Student: The target is a glutaredoxin from a Gammaproteobacteria bacterium, and the site mixes oily side chains with polar and charged ones. How does a nanobody cover the oily parts without burying polar groups that have no partner?

The target sequence is: MQTKFKVVVYGTKWCIYCIAARRLLKNKKIKYENIIVSNANKRKELELLSGGKTVPQIFINSKPIGGFDQLLSLEENGFLESMLEKS

The starting nanobody is: QVKLEESGGGLVQAGGSLRLSCAASGSVDSIDIVGWFRQAPGKEREFVADITLGDGSTYYADSVKGRFTIYRDNYKNTVYLQMNSLKPEDTAVYYCNALILETVQVYWGQGTQVTVSS

This is the structural model for those sequences.
């Protein structure tokens, strides 16, 4: 995955967990790339890249971490900030 | 499945030092990050430090920078927190945790008490 952002969110504009993920990142003032998966080819590509079939799919430092539940767990357990500051 | 056990806590006078240990057992080869948190009575649990086991990179809370050092044993499975120049405000139960990044699984230890008297 090629990006200048440490965090990349693949999803759709109106999915509730996609909105929640973007709101969490915005509230923590974490810059991220937002990628809308708008067709079946992009969804298939995302599944191969992330290992997951649902949205959102979130990448930190080019590694897939899963969806909103995983992002929230990283924040609540104190790993999110340190992962971003160490790279 | 990972089990974490903290040790090395105790009573120490201000200005003193302690070394905490976080010993991991079980499926330890998958652990990516080990960290330390602390919780003082009546306060929320706060981050202290962590270490990424793959490359040794570390991150510290501002309140402990320069006084605390996190490092791992060369033989694996144990992470240490060297705490120097201890202050009464460092008094807390210290917990280690571990993250397996591939599955985003987090494990916590049961904690060890550190008490710093003035």
């Amino acid at each position: 995955m090629q990006t200048k952002f440490k965090v990349v969110v693949y999803g759709t504009k109106w999915c509730i967990y996609c909105i929640a993920a973007r709101r969490l990142l915005k509230n923590k003032k974490i810059k991220y790339e937002n990628i809308i998966v708008s067709n079946a080819n992009k969804r298939k590509e995302l599944e191969l890249l992330s290992g997951g079939k649902t949205v959102p799919q979130i990448f930190i430092n080019s590694k897939p971490i899963g969806g909103f539940d995983q992002l929230l767990s990283l924040e609540e357990n104190g790993f999110l900030e340190s992962m971003l500051e160490k790279s | 499945q990972v089990k974490l056990e903290e040790s090395g806590g105790g009573l120490v006078q201000a200005g003193g030092s302690l070394r905490l240990s976080c010993a991991a057992s079980g499926s330890v080869d998958s652990i990516d990050i080990v960290g330390w948190f602390r919780q003082a009575p009546g306060k929320e649990r706060e981050f202290v430090a962590d270490i990424t086991l793959g490359d040794g990179s570390t991150y510290y809370a501002d309140s402990v920078k320069g006084r605390f050092t996190i490092y791992r044993d060369n033989y694996k499975n144990t992470v240490y927190l060297q705490m120097n120049s201890l202050k009464p405000e460092d008094t807390a139960v210290y917990y280690c945790n571990a993250l397996i990044l591939e599955t985003v699984q987090v494990y916590w230890g049961q904690g060890t008490q550190v008490t710093v008297s003035s």

Tutor: It needs to match both shape and chemistry. Every structure and binding outcome here comes from computation, not measurement. Numbering runs sequentially along each chain, with no antibody scheme, and mutations always refer to the binder.

Student: What do I100V and V106I do together in CDR3?

Tutor: I100 has no steady target contact, while V106 rests against the target's N77 and F79. The candidate is a poorer predicted binder, with no reliable placement. Either mutation could be responsible.

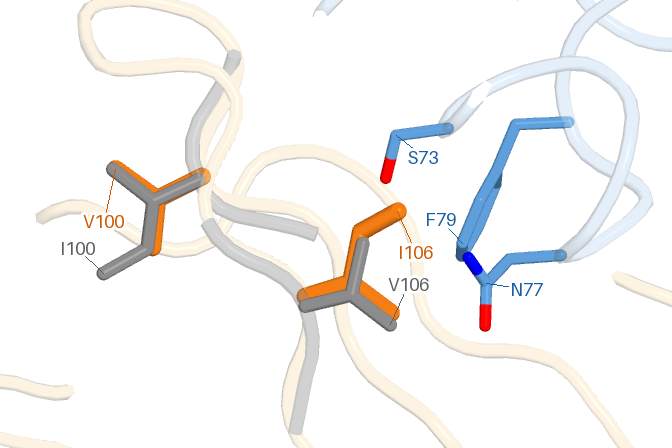
I100V and V106I near target S73, N77 and F79, with old side chains gray, new ones orange and target residues blue. Each close-up shows one of several predicted models, with close polar atoms joined by dashes; only those that persist from model to model count as bonds in the text.

Student: And V106I alone?

Tutor: The same valine gains a carbon, and predicted binding is essentially unchanged. Isoleucine keeps the contacts with target N77 and F79. That points to I100V in the previous pair, perhaps through loop shape. The starting sequence remains the working design.

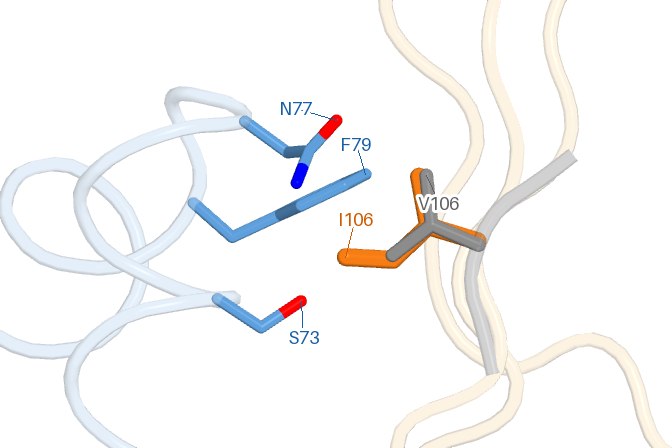
V106I beside target S73, N77 and F79.

Student: What about I33L with V106I?

Tutor: I33, in CDR1, touches target F79, as V106 does. This candidate scores below the working design and has no dependable pose. Since V106I alone is tolerated, leucine's different branching may fit poorly at 33.

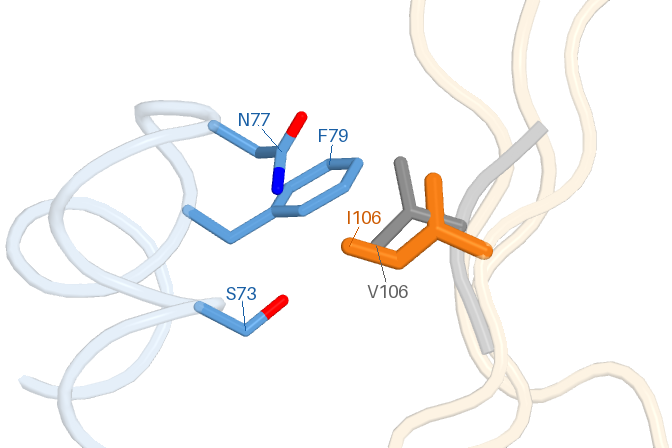
V106I with target S73, N77 and F79.

Student: How does D55L fare?

Tutor: D55, in CDR2, makes no lasting contact with the target. Predicted binding is reduced, and the placement becomes uncertain. The contacts don't explain why.

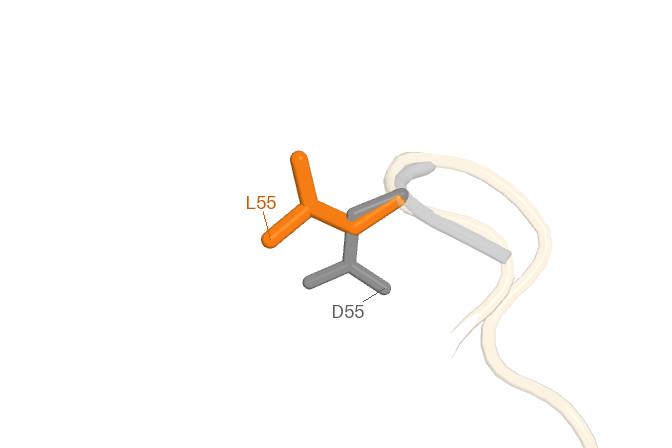
D55L overlaid on the earlier pose, with no target residue close enough to draw.

Student: What happens with L101F?

Tutor: L101 lies against the target's M83. Phenylalanine gives a poorer predicted binder with no trustworthy pose. A rigid ring may be too bulky here.

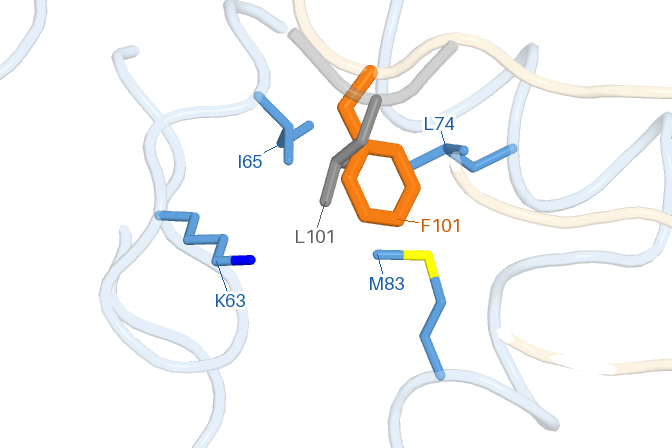
L101F overlaid on the earlier pose, near target K63, I65, L74 and M83.

Student: And D50F with Y59L?

Tutor: D50 hydrogen-bonds to target S82 and forms a salt bridge with K86. Y59 hydrogen-bonds to target E81 and lies along E81, S82, E85 and K86. The pair scores below the working design, without a settled pose. Neither replacement can make those polar bonds, a plausible cost that can't be divided between them.

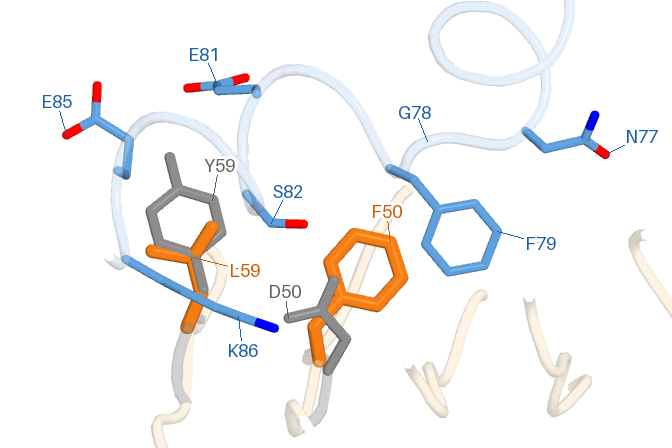
D50F and Y59L overlaid on the earlier pose, near target E81, S82, E85 and K86.

Student: What does L101V do?

Tutor: It shortens the leucine that meets target M83. Predicted binding is reduced, and no clear pose emerges. With both phenylalanine and valine faring worse, this spot seems to suit leucine's size and shape.

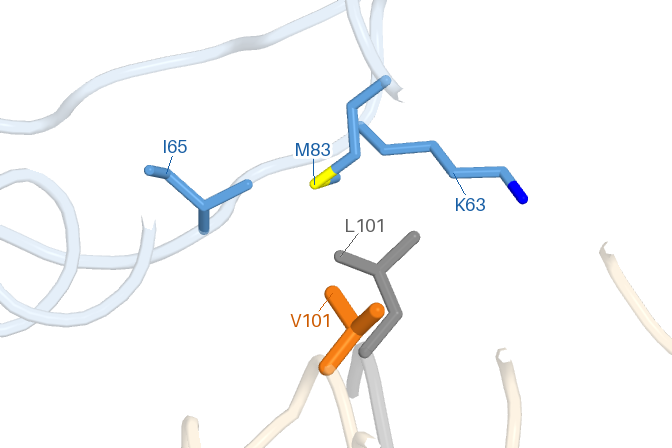
L101V near target K63, I65 and M83.

Student: How about T103R with V106I?

Tutor: T103 has no regular target contact, and V106 touches target N77 and F79. This is a better predicted binder, and it becomes the working design. I106 keeps those contacts, while R103 makes a backbone-to-backbone hydrogen bond with target P64. Binder D32 gains a salt bridge to target K63, I33 reaches M83, and L101 reaches I60. Binder F37 loses target G78, and W108 loses its bond to N77. V106I alone is neutral, so T103R probably matters, perhaps by repositioning the loop, since a backbone bond doesn't require arginine.

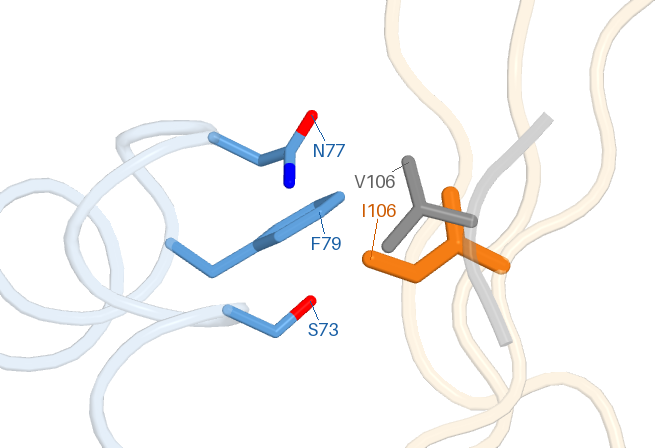
V106I alongside target S73, N77 and F79.

Student: From there, what do R103K and I106H do?

Tutor: R103 holds the backbone bond to target P64, and I106 covers N77 and F79. Predicted binding is greatly reduced, with no credible pose. Lysine keeps the charge, so polar histidine beside the target's phenylalanine is a suspect, though neither mutation is isolated.

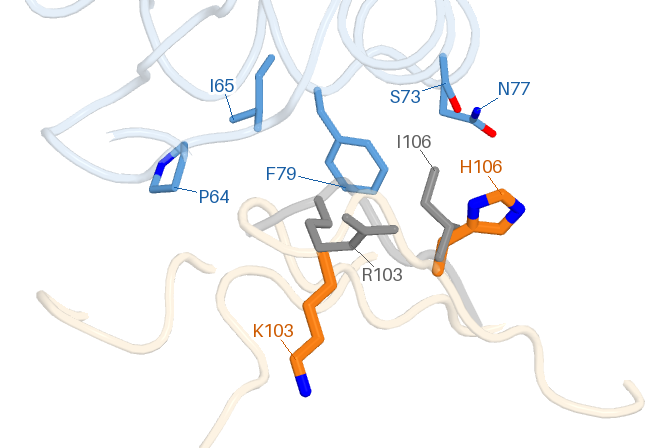
R103K and I106H overlaid on the earlier pose, near target P64, I65, N77 and F79.

Student: And D50L with R103G?

Tutor: D50 bonds to target S82 and K86, and R103 to P64. The candidate scores below the working design, and the pose shifts. L50 rests on target S82 and M83, while G103 only grazes P64, I65 and Q70. Binder I33 and T52 reach target F5, and Y59 bonds to T3's backbone. However, T52 loses its bond to target K86, and Y59 leaves S82 and E85. The new contacts apparently don't repay the lost ones.

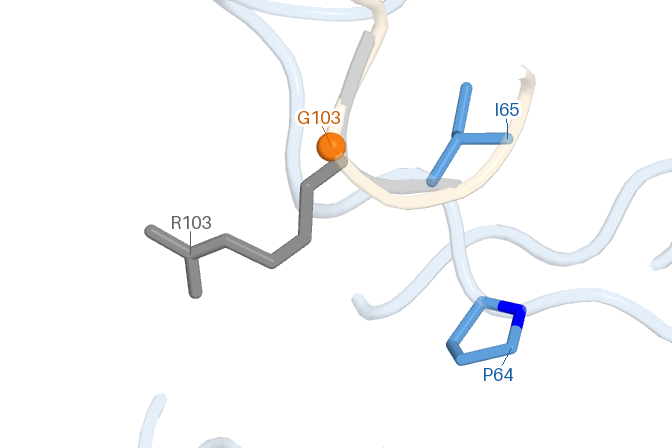
R103G near target P64 and I65.

Student: What about I33M?

Tutor: I33 now touches target F79 and M83. Predicted binding stays about the same, so the mutation isn't kept. Methionine retains only F79. Binder T52 gains target F5, D50 and T52 lose their bonds to K86, and Y59 loses E85. This suggests the K86 bonds are dispensable.

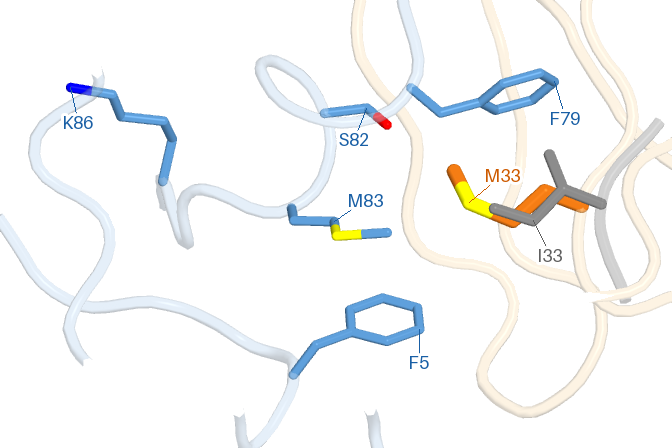
I33M among target F5, F79, S82, M83 and K86.

Student: How do S57Q and E102D fare?

Tutor: Binder S57 just brushes target K86 and S87, and E102 lies against P64. The result is a much poorer predicted binder that can't be placed reliably. Glutamine may crowd the edge, or aspartate may fall short of the proline.

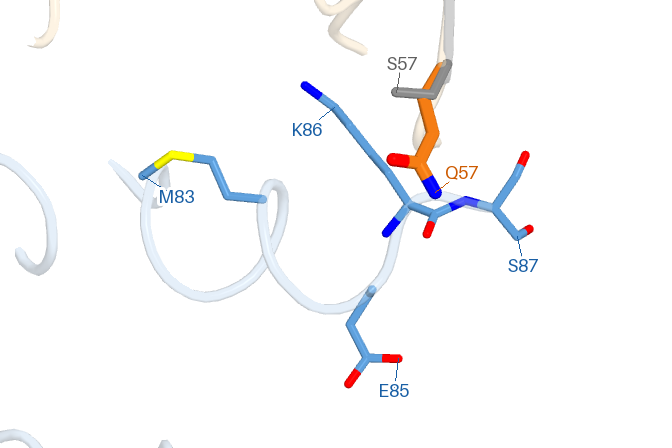
S57Q overlaid on the earlier pose, near target M83, E85, K86 and S87.

Student: And Y59W with R103S?

Tutor: Y59 lies along target S82, E85 and K86, and R103 bonds to P64. This pair scores far below the working design, and its pose is uncertain. Serine could in principle keep a backbone bond, so tryptophan's bulk may be the trouble, but the two aren't separated.

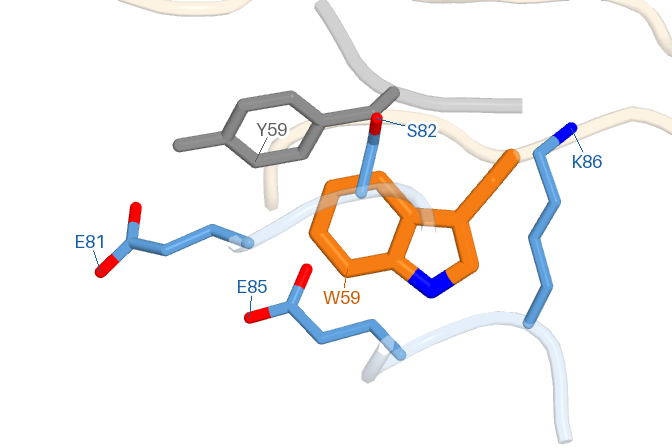
Y59W near target E81, S82, E85 and K86.

Student: What does N97K do?

Tutor: In the working design, N97 only skims target F79. Predicted binding is improved, and the mutation is carried forward. K97 hydrogen-bonds to target N77 and lies against F79, while binder F37 regains G78. Lysine likely suits this mixed spot because its carbon chain can cover the ring while its amine reaches a polar partner.

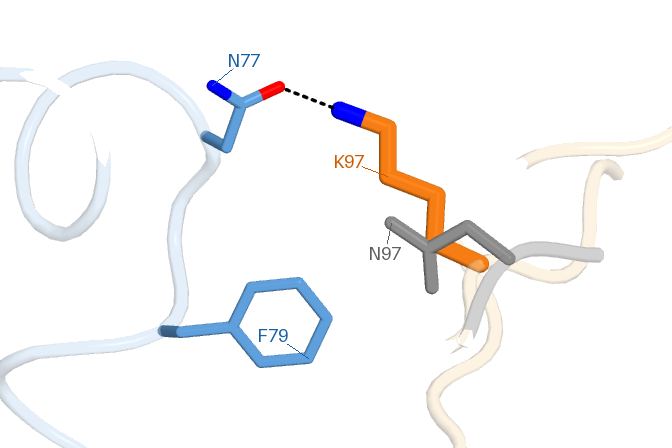
N97K beside target N77 and F79.

Student: How about I51V with R103W?

Tutor: Binder I51 makes only glancing contact with target K86. R103 now bonds to the backbone of target S50 as well as P64. The candidate scores about level with the working design and isn't adopted. V51 has no steady contact, while W103 keeps the P64 bond and rests on target I65 and G66. A positive charge at 103 appears optional here.

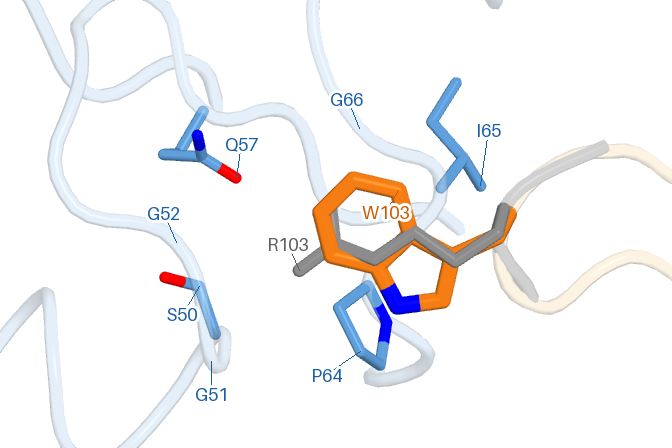
R103W near target S50, P64, I65 and G66.

Student: What happens with Y59S and V104I?

Tutor: Y59 covers target S82, E85 and K86, and V104 nestles against I65, Q70 and L74. Predicted binding is sharply reduced, with no convincing pose. Serine gives up the ring's surface, and isoleucine may overfill a snug site. Either could account for it.

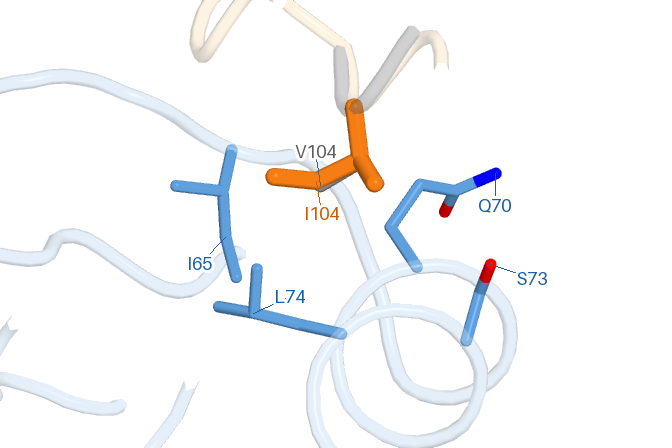
V104I near target I65, Q70, S73 and L74.

Student: And I33L with T52E?

Tutor: I33 touches target F79 and M83, and binder T52 hydrogen-bonds to K86. They give a far poorer predicted binder with no stable placement. Glutamate might seem a good partner for that lysine, but it also adds charge near binder D50. I33L appears in an earlier poorer candidate too, so the blame is uncertain.

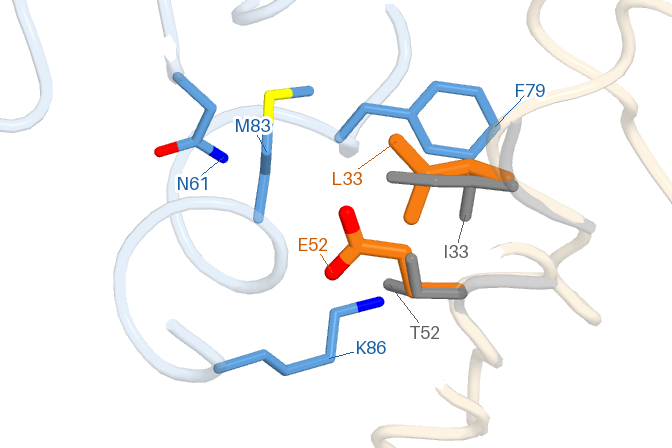
I33L and T52E overlaid on the earlier pose, near target N61, F79, M83 and K86.

Student: What does R103T do?

Tutor: It restores threonine in place of the arginine that bonds to target S50 and P64. Predicted binding is roughly unchanged, and the working design keeps R103. T103 has no steady contact, but binder L101 gains a backbone hydrogen bond to target Q70. With K97 present, arginine seems unnecessary, perhaps because the loop can settle in more than one way.

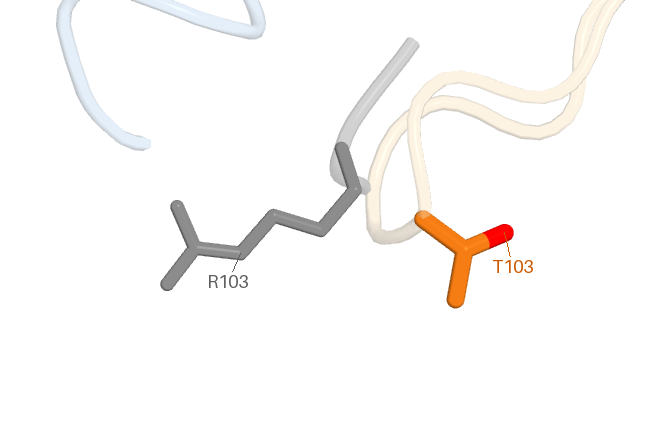
R103T with the old binder overlaid on the new pose and no target residue close enough to draw.

Student: What about D55L on this working design?

Tutor: D55 still has no lasting target contact. This time the candidate scores above the working design and replaces it. L55 rests against target T3, while binder F47 loses contact with S82. The same mutation reduces predicted binding in the starting design, so its value depends on context. The intervening mutations may seat the binder so that leucine can reach the threonine.

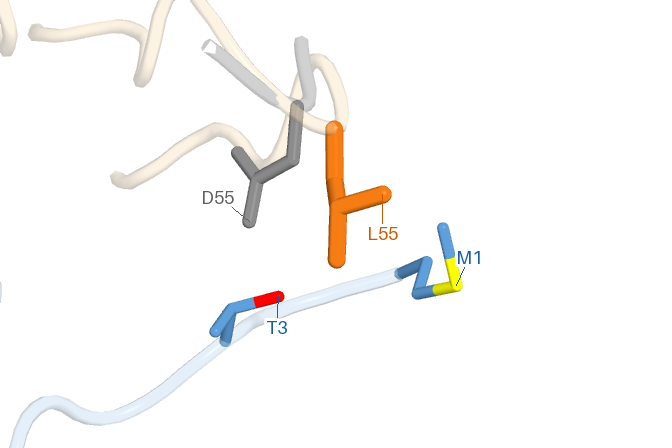
D55L near target M1 and T3.

Student: Which design comes out best overall?

Tutor: That one, carrying D55L, N97K, T103R and V106I. It is a far better predicted binder than the start, although its modelled interface is only moderately confident.

Its sequence is: QVKLEESGGGLVQAGGSLRLSCAASGSVDSIDIVGWFRQAPGKEREFVADITLGLGSTYYADSVKGRFTIYRDNYKNTVYLQMNSLKPEDTAVYYCKALILERVQIYWGQGTQVTVSS

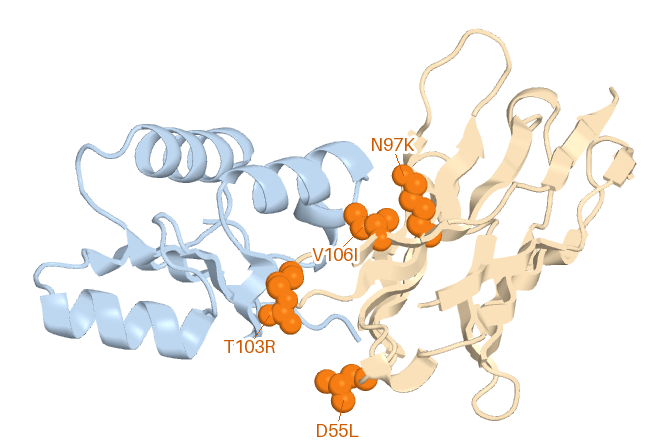
The final complex, with the target pale blue, the binder pale orange and side chains that differ from the start as orange spheres.

Student: So what does this target want from a binder?

Tutor: The predictions favor aliphatic side chains over the target's oily patch. Binder I33, L99 and L101 gather around target M83, with I33 and L99 also on F79. V104 meets target I65, Q70 and L74, and valine or isoleucine at 106 covers N77 and F79, as does framework F37. Lysine at 97 serves both that ring and that amide.

Around the rim, they favor D32 opposite target K63, D50 and Y59 at S82, and E102 against P64. Position 103 accepts arginine, tryptophan or threonine once K97 is present. Leucine at 55 helps only in the later background, where it reaches target T3.

They disfavor phenylalanine or valine at 101, and probably leucine at 33 and valine at 100. Replacing D50 or Y59, enlarging V104 and putting histidine at 106 also look risky, although that evidence comes only from paired mutations.